Researcher: The target is a TusE/DsrC/DsvC family sulfur relay protein from Pseudomonadota: MNIALITQPAAGDISDWFDADGFFAEPPLWERQVAVRIALEEGIPVLTPKHWEVIDHVRSHYFALGSLPVMRLICRATGLDRHKAHKLFSSGKILWRVAGLPNPGGEAAAYMN

The starting antibody Fv, numbered sequentially along each chain, is: VH: EVQLVQSGAEVKKPGSSVKVSCKASGYNLTYDSIHWVRQAPGQGLEWIGEIFPNTGYEKYNQKFKDRATLTVDKSTSTAYMELSSLRSEDTAVYYCARWDLRDPDEKLDVWGQGTLVTVSS VL: DIQMTQSPSSVSASVGDRVTITCKASQSIFDFLAWYQQKPGKSPKLLIYKAGNLQSGVPSRFSDSGSGTDFTLTISSLQPEDFATYFCQQDFHSPWTFGGGTKVEIK

Predicted complex (target, then binder):
């Protein structure tokens, strides 16, 4: 997968960025501009400051600890309740995809919704 | 006190390589993102790349991708930047800097003192 | 690459003056901008991160404003220790790029 080669607006679909289970395939290639593009494909046309705050907490946790956080911990860290977090991203899986986090494994993925 | 301590100045010939070290003092760099930035004399700052010690991920400025290699030795809390095929335009002060990944706000809040690399024949 | 254009390249000022430095991104970087201070022979020092957030230990006379493409660093009352070069930096799109710098000099 080579996100850096994408001719900007006409690059077509982004399905090649994700593995067979729908998670971002190459975490080092993620950058904030990539998050904007993924969010658009997920029906989130505008990433607000609160969206970015949530994304940043999820990524910080993953890269610091090597494990994916549960949504309850992210909500606590960002001052959100579960209802407001759902309005931002609709699901934990959508959040993980926008944040460019790798496949968490089957059991962890089951708890993302 | 949290510090990044870099190796000393080096004088190199064109075509050779240099490896600059950046040792974390007073803390464990496992939870950092370590960035490398250079500054040619009288010039601005240029980002080379970053490495995530705990996950092993590396990211490079495309300009340096074929010549730069970032590594970390977690047992000594030391990051390294190696630049090969040196040219005179690589003469610069090379800095390491860190973002504490446990802080979700990206910021390079601790910088090494810099390492002057001079490339001349 | 996102180009970061700083202005002015230098400014002469006296202790007590208000100093304003601008930074313009070639495309929107949202609020993913940092400001650094660098004195001769020293490494950069972080002043402000993620536009609007003052780093711990940095005096409150430093502030910034802006989002998107246009950003401003303000030193409300210049002190002797503030004579330095100031850089902006974006971390929105790789490579992470810096402005060309603004040298604040004694008048």
């Amino acid at each position: 997968m080579n996100i850096a080669l994408i001719t900007q607006p006409a690059a077509g679909d982004i399905s090649d960025w994700f593995d067979a289970d729908g998670f971002f395939a190459e975490p080092p290639l993620w950058e904030r501009q990539v998050a904007v593009r993924i969010a658009l494909e997920e029906g989130i046309p505008v990433l607000t400051p609160k969206h970015w705050e949530v994304i940043d907490h999820v990524r910080s946790h993953y890269f610091a600890l090597g494990s994916l956080p549960v949504m309850r911990l992210i909500c606590r860290a960002t001052g959100l309740d579960r209802h407001k977090a759902h309005k931002l991203f609709s699901s934990g899986k959508i959040l993980w995809r926008v944040a460019g986090l790798p496949n968490p494994g089957g059991e962890a993925a089951a708890y993302m919704n | 006190e949290v510090q990044l301590v870099q190796s000393g100045a080096e004088v190199k010939k064109p075509g050779s390589s240099v490896k600059v070290s950046c040792k974390a003092s007073g803390y464990n760099l496992t939870y950092d993102s370590i960035h490398w930035v250079r500054q040619a004399p009288g010039q601005g700052l240029e980002w080379i790349g970053e490495i995530f010690p705990n996950t092993g991920y590396e990211k490079y400025n495309q300009k340096f991708k074929d010549r730069a290699t970032l590594t970390v030795d977690k047992s000594t809390s030391t990051a390294y930047m190696e630049l090969s095929s040196l040219r005179s335009e690589d003469t610069a002060v090379y800095y390491c800097a860190r973002w504490d990944l446990r802080d979700p706000d990206e910021k390079l809040d601790v910088w090494g003192q810099g390492t002057l690399v001079t490339v001349s024949s | 690459d996102i180009q970061m254009t700083q202005s002015p390249s230098s400014v002469s000022a006296s202790v007590g003056d208000r100093v304003t430095i601008t930074c313009k991104a070639s495309q929107s970087i949202f609020d993913f901008l940092a400001w650094y201070q660098q004195k001769p022979g020293k490494s950069p020092k972080l002043l402000i991160y993620k536009a609007g957030n003052l780093q711990s230990g940095v005096p409150s006379r430093f502030s910034d404003s802006g989002s998107g493409t246009d950003f401003t660093l303000t030193i409300s009352s210049l002190q002797p220790e503030d004579f330095a070069t100031y850089f902006c930096q974006q971390d929105f799109h790789s490579p992470w790029t810096f402005g060309g710098g603004t040298k604040v000099e004694i008048k």

Modeller: Every structure and outcome here is a computed prediction, with nothing measured in a lab.

Researcher: Does heavy N54L/Y57K raise, lower or preserve binding to the target?

Modeller: It lowers predicted binding, so the start remains the baseline. Heavy N54 has no stable contact, while heavy Y57 rests against target P28. Trading that ring for a flexible, charged lysine may be the cost, but the candidate cannot be placed reliably, so its new contacts are unknown.

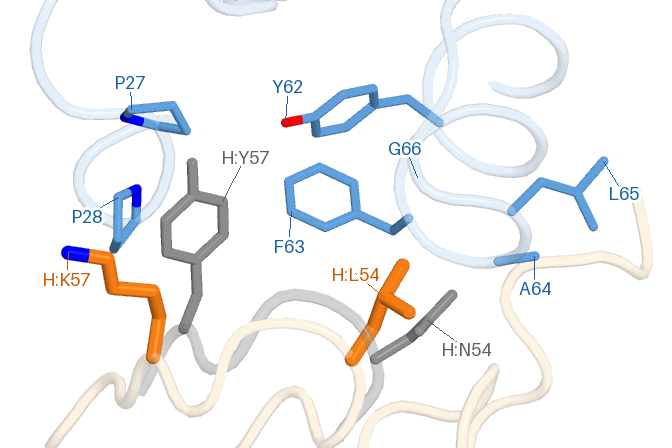
Heavy N54L/Y57K is overlaid on the earlier pose near target P28 and F63, with old side chains gray, new ones orange and target residues blue. Here and below, any dashes link polar atoms that lie close in one sampled model; the text goes by what most predictions agree on, which may be fewer bonds.

Researcher: Is light D31F harmful or helpful?

Modeller: Helpful, the prediction suggests, and it joins the baseline. The aspartate makes no consistent contact, whereas phenylalanine lies against target P49 and W52, and neighbouring light F30 loses its contact with W52. The benefit could come from covering this nonpolar patch or from removing a charge beside it.

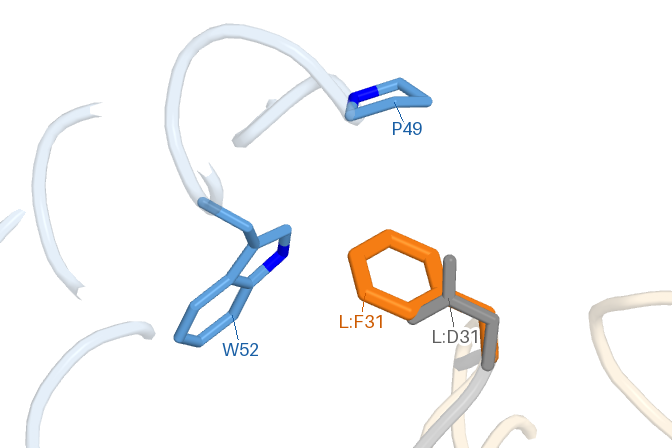
Light D31F is shown with target P49 and W52.

Researcher: Does heavy Y57N/R102N weaken or strengthen the association?

Modeller: It weakens the modelled association. Heavy Y57 covers target P28 and L29, but asparagine only grazes P28. Heavy R102 lies against target F63 and A64; its replacement keeps A64 and hydrogen-bonds to that backbone, but loses F63. The new bond probably cannot repay the lost nonpolar contact.

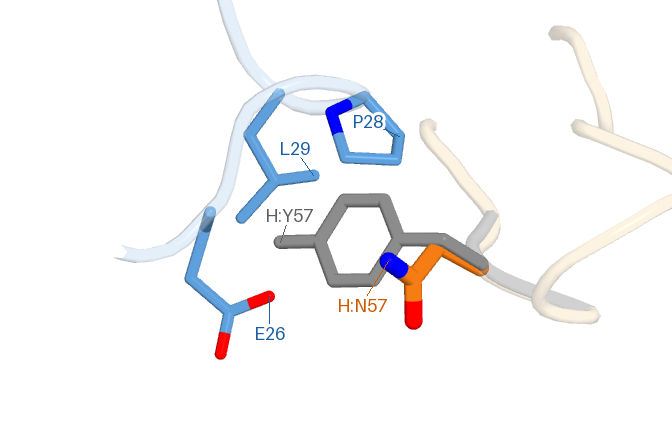
Heavy Y57N appears near target E26, P28 and L29, with the old binder overlaid on the new pose.

Researcher: What does heavy T55Y/W99L do to binding?

Modeller: It raises predicted binding, and both mutations carry forward. Threonine only brushes target P28, while tyrosine settles against both P28 and F63, plausibly because its broad ring suits those nonpolar rings. Heavy W99 has a marginal contact with target R32, and leucine has no lasting partner. The tyrosine is the more visible change, but this candidate cannot divide the credit.

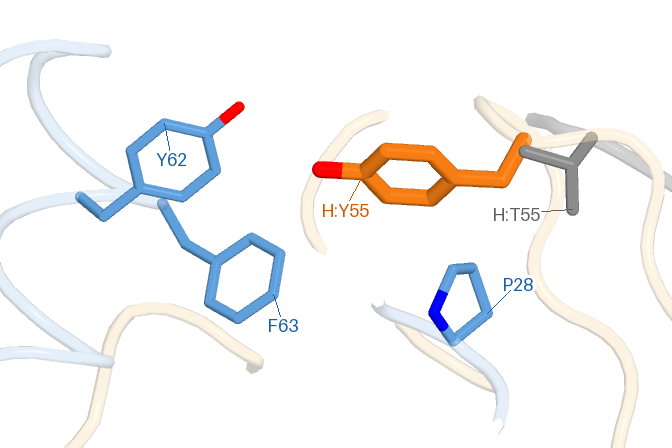
Heavy T55Y is shown with target P28, Y62 and F63.

Researcher: Does light F32W/F92N help or harm?

Modeller: It harms greatly, by prediction. In the baseline, light F32 sits against target R32 and W52. Light F92 covers target R32, Q33 and V36, and its backbone hydrogen-bonds to that of Q33. Enlarging one ring and replacing the other with a small amide may spoil this fit, though no trustworthy pose emerges to show how.

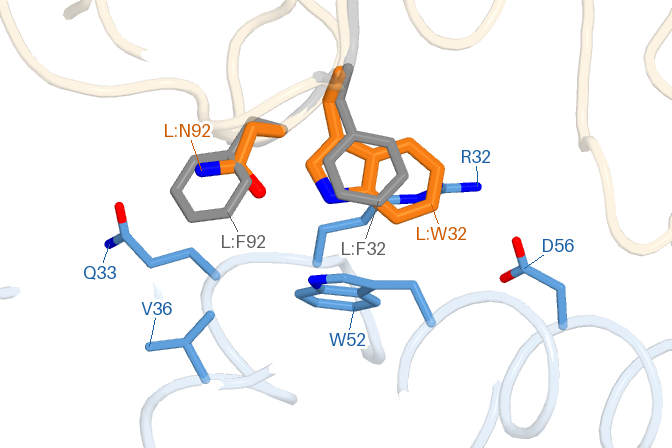
Light F32W/F92N is overlaid on the earlier pose beside target R32, Q33, V36 and W52.

Researcher: Is the association weaker or stronger with light F32E/K50W?

Modeller: Far weaker, as modelled, with no dependable placement. Glutamate removes the ring that meets target R32 and W52. Tryptophan removes the like charge that light K50 holds near target R32, but also cannot keep its salt bridge to target D56. Either loss could matter.

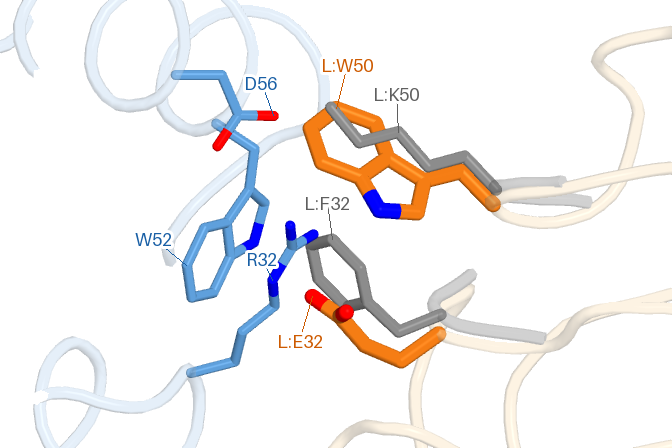
Light F32E/K50W is overlaid on the earlier pose beside target R32, W52 and D56.

Researcher: Does heavy D103I with light F32E raise, lower or preserve binding?

Modeller: It lowers predicted binding sharply, and the pose is again uncertain. Heavy D103 only skims target S60, so there is little direct contact to lose there. Suspicion falls on light F32E, shared with the previous candidate: a possible charge pair with target R32 seems a poor substitute for a ring against R32 and W52. Neither candidate isolates it, however.

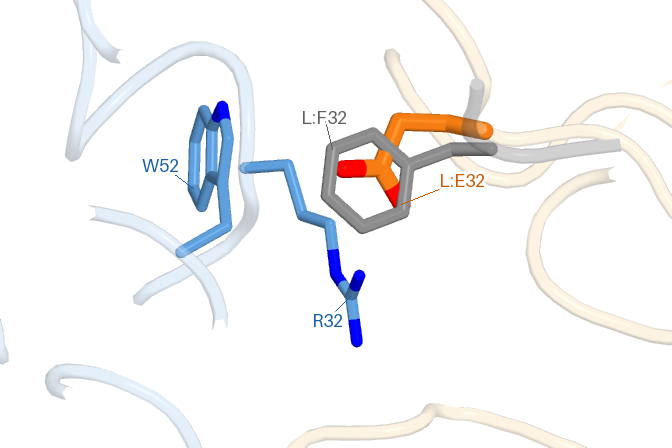
Light F32E is overlaid on the earlier pose beside target R32 and W52.

Researcher: Is heavy L101I harmful or helpful?

Modeller: Harmful, according to the prediction. Both side chains touch target F63, so the contacts do not explain the drop. Isoleucine branches closer to the backbone, which might suit this CDR-H3 position less well.

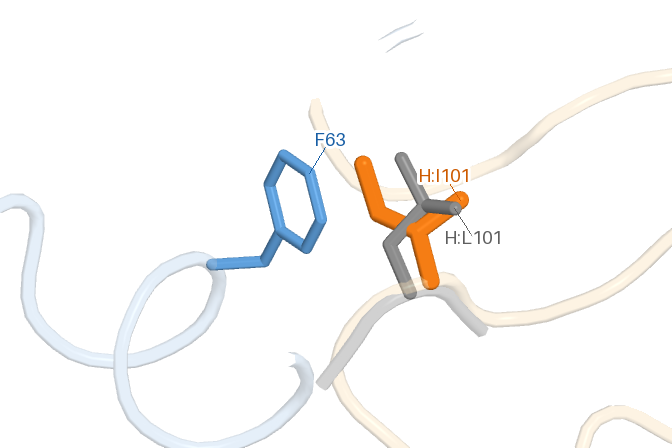
Heavy L101I is shown with target F63.

Researcher: Does light K50R/F92W weaken or strengthen the association?

Modeller: It weakens the computed association. Arginine keeps the salt bridge to target D56 and the like charge near target R32. Tryptophan retains target R32, Q33 and V36 and reaches W52, but the backbone hydrogen bond with Q33 disappears.

Elsewhere, the backbones of heavy R102 and light D91 gain hydrogen bonds to target S60 and R32, respectively, while heavy Y57 loses target P28 and light F30 loses target V36. The bulkier pair seems to win new contacts by unsettling better ones.

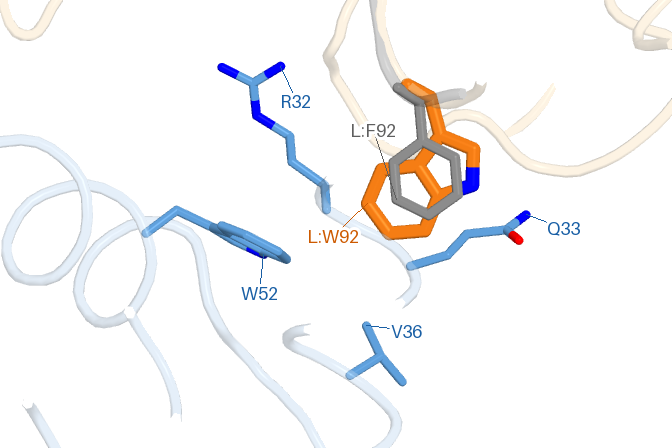
Light F92W is shown with target R32, Q33, V36 and W52.

Researcher: How does binding respond to heavy Y55L/K59G?

Modeller: It is predicted to fall steeply, leaving no reliable pose. Heavy Y55 spans target P28 and F63, and heavy K59 leans on target L29 while hydrogen-bonding to the backbone of P28 and W30. Leucine has less reach than tyrosine, and glycine has no side chain to make those bonds, so CDR-H2 probably loses much of its hold.

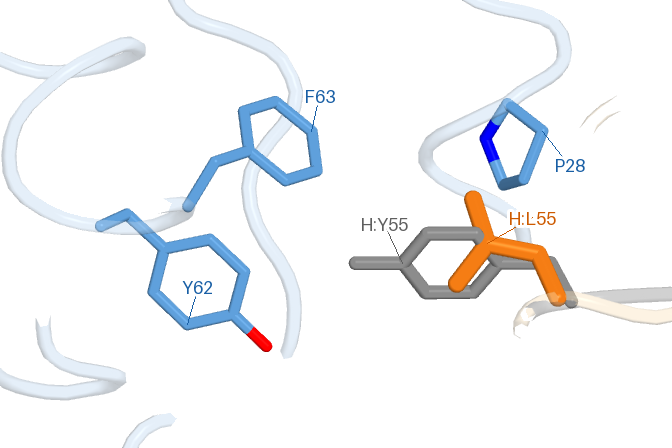
Heavy Y55L is overlaid on the earlier pose beside target P28, Y62 and F63.

Researcher: Is light F92N alone harmful or helpful?

Modeller: Very harmful, the prediction indicates. Even with light F32 intact, the complex cannot be modelled with confidence. A small polar amide presumably cannot replace a ring lying across target V36 and the hydrocarbon stems of R32 and Q33.

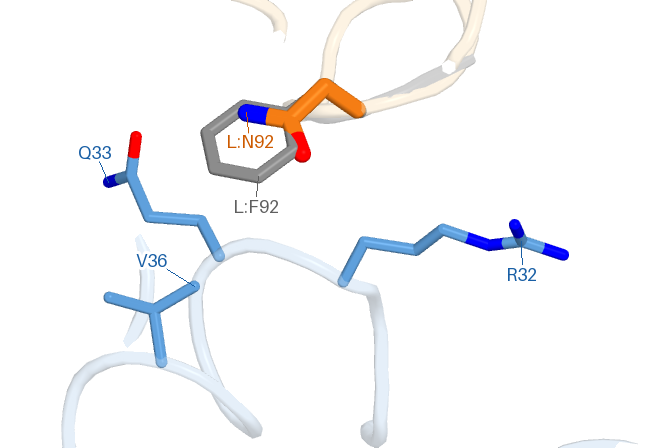
Light F92N is overlaid on the earlier pose beside target R32, Q33 and V36.

Researcher: Does heavy P104I/E106A weaken or strengthen the association?

Modeller: It strengthens the predicted association and becomes the baseline. Heavy P104 contacts target D56, H57 and S60; isoleucine keeps the first two. Heavy E106 forms a salt bridge with target R32 but sits near the negative D56, whereas alanine scarcely reaches R32. Heavy Y55 also gains target P27, and the heavy R102 backbone hydrogen-bonds to target S60.

Relieving repulsion may outweigh the lost salt bridge, or removing proline may let the loop settle differently. The two effects cannot be separated here.

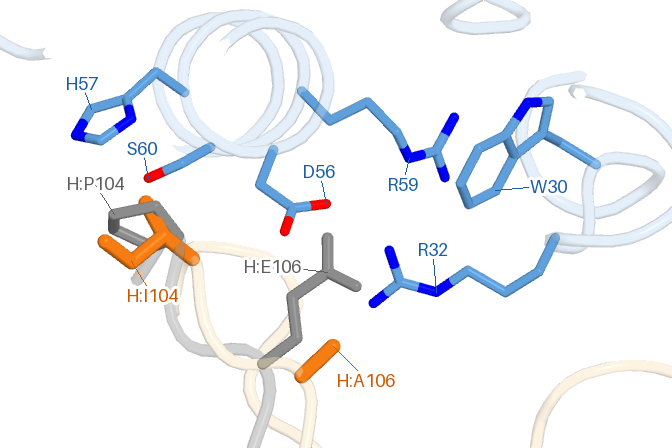
Heavy P104I/E106A is shown with target R32, D56, H57 and S60.

Researcher: Does heavy Y55A raise, lower or preserve binding?

Modeller: It lowers computed binding. Tyrosine spans target P27, P28 and F63, while alanine hardly reaches P28, and the binder shifts position. This single mutation supports the idea that a large side chain here braces the interface.

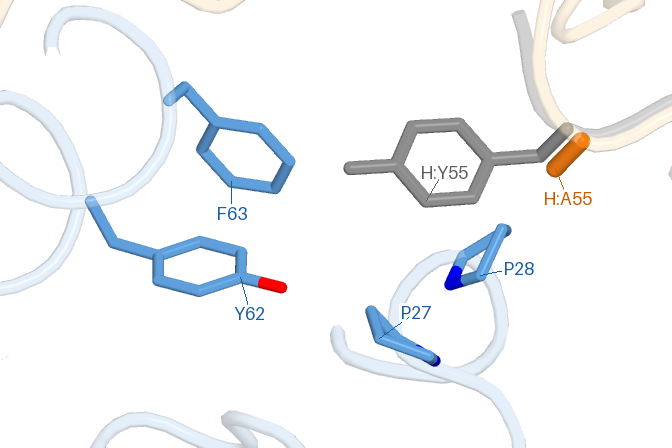
Heavy Y55A is shown with target P27, P28, Y62 and F63.

Researcher: Is light F31N harmful or helpful?

Modeller: Neither, apparently: the prediction is about the same, and the baseline keeps phenylalanine. Asparagine gives up target P49 and W52, while light F92 gains a hydrogen bond between its backbone and that of target R32. That bond may compensate, or the earlier gain from light D31F may owe more to removing aspartate than to adding a ring.

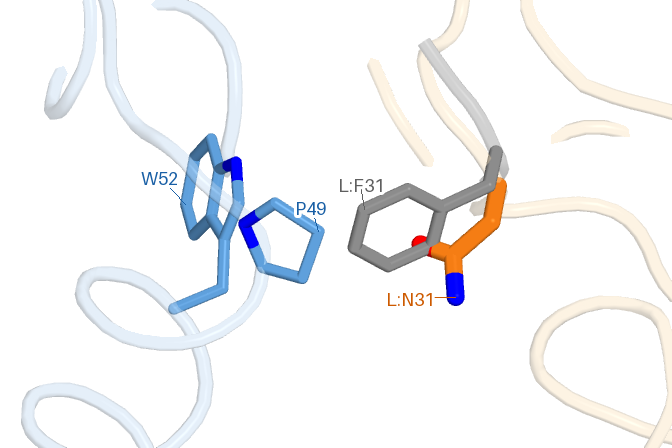
Light F31N is shown with target P49 and W52.

Researcher: Does heavy F52M with light F32S weaken or strengthen the association?

Modeller: It greatly weakens the modelled association. Methionine loses the contact heavy F52 makes with target P28, and serine loses target W52 and only grazes R32. The binder moves, separating heavy Y55 from target P27 and heavy K59 from target L29 and the W30 backbone. Together, the two rings seem to help position the other contacts.

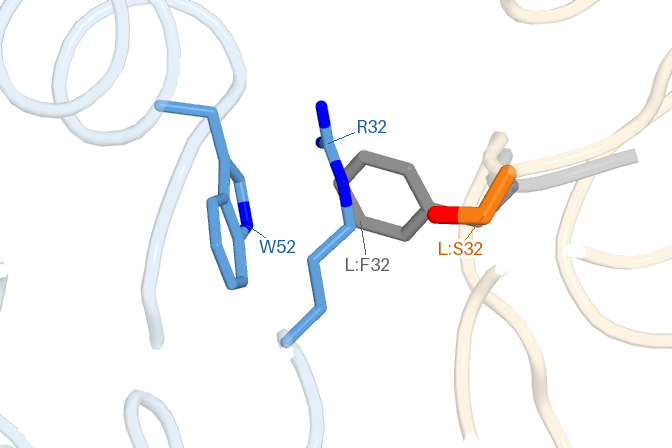
Light F32S is shown with target R32 and W52.

Researcher: Which design is best overall?

Modeller: The one carrying heavy T55Y/W99L/P104I/E106A and light D31F, which has a confidently modelled interface and is predicted to be far better than the start: VH: EVQLVQSGAEVKKPGSSVKVSCKASGYNLTYDSIHWVRQAPGQGLEWIGEIFPNYGYEKYNQKFKDRATLTVDKSTSTAYMELSSLRSEDTAVYYCARLDLRDIDAKLDVWGQGTLVTVSS VL: DIQMTQSPSSVSASVGDRVTITCKASQSIFFFLAWYQQKPGKSPKLLIYKAGNLQSGVPSRFSDSGSGTDFTLTISSLQPEDFATYFCQQDFHSPWTFGGGTKVEIK

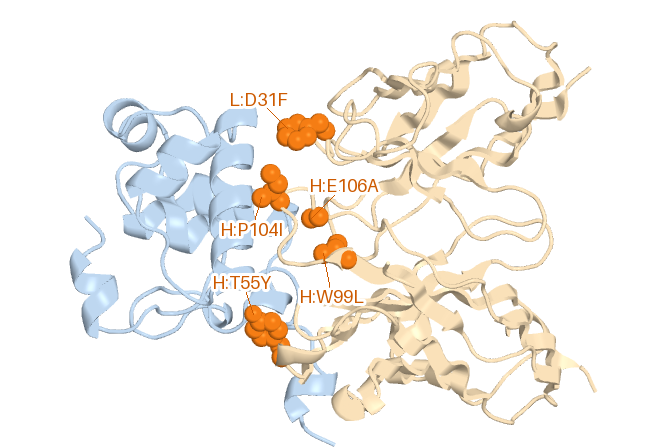
The final complex shows the target in pale blue and the binder in pale orange, with side chains that differ from the start as orange spheres.

Researcher: What does this target want from a binder?

Modeller: The predictions favor aromatic rings on two patches. Around target R32, Q33, V36 and W52, light F92 has the clearest support, alongside light F32, which is only ever changed in pairs. Light position 31 accepts phenylalanine or neutral asparagine. Around target P27, P28, L29 and F63, they favor heavy F52, Y55 and Y57, with leucine over isoleucine at heavy 101 and the long heavy R102 beside it.

The favored polar contacts join heavy K59 to the target backbone, light K50 to target D56, and light H93 and S94 to target E31, though those last two binder positions are never varied. Near target D56 and H57, the nonpolar pair of heavy I104 and A106 is preferred.

The predictions argue against replacing the central rings with small or charged side chains, and, more tentatively, against acidic residues at light 31 or heavy 106. They also caution against adding bulk at light 50 and 92 together, where new contacts come at the expense of existing ones.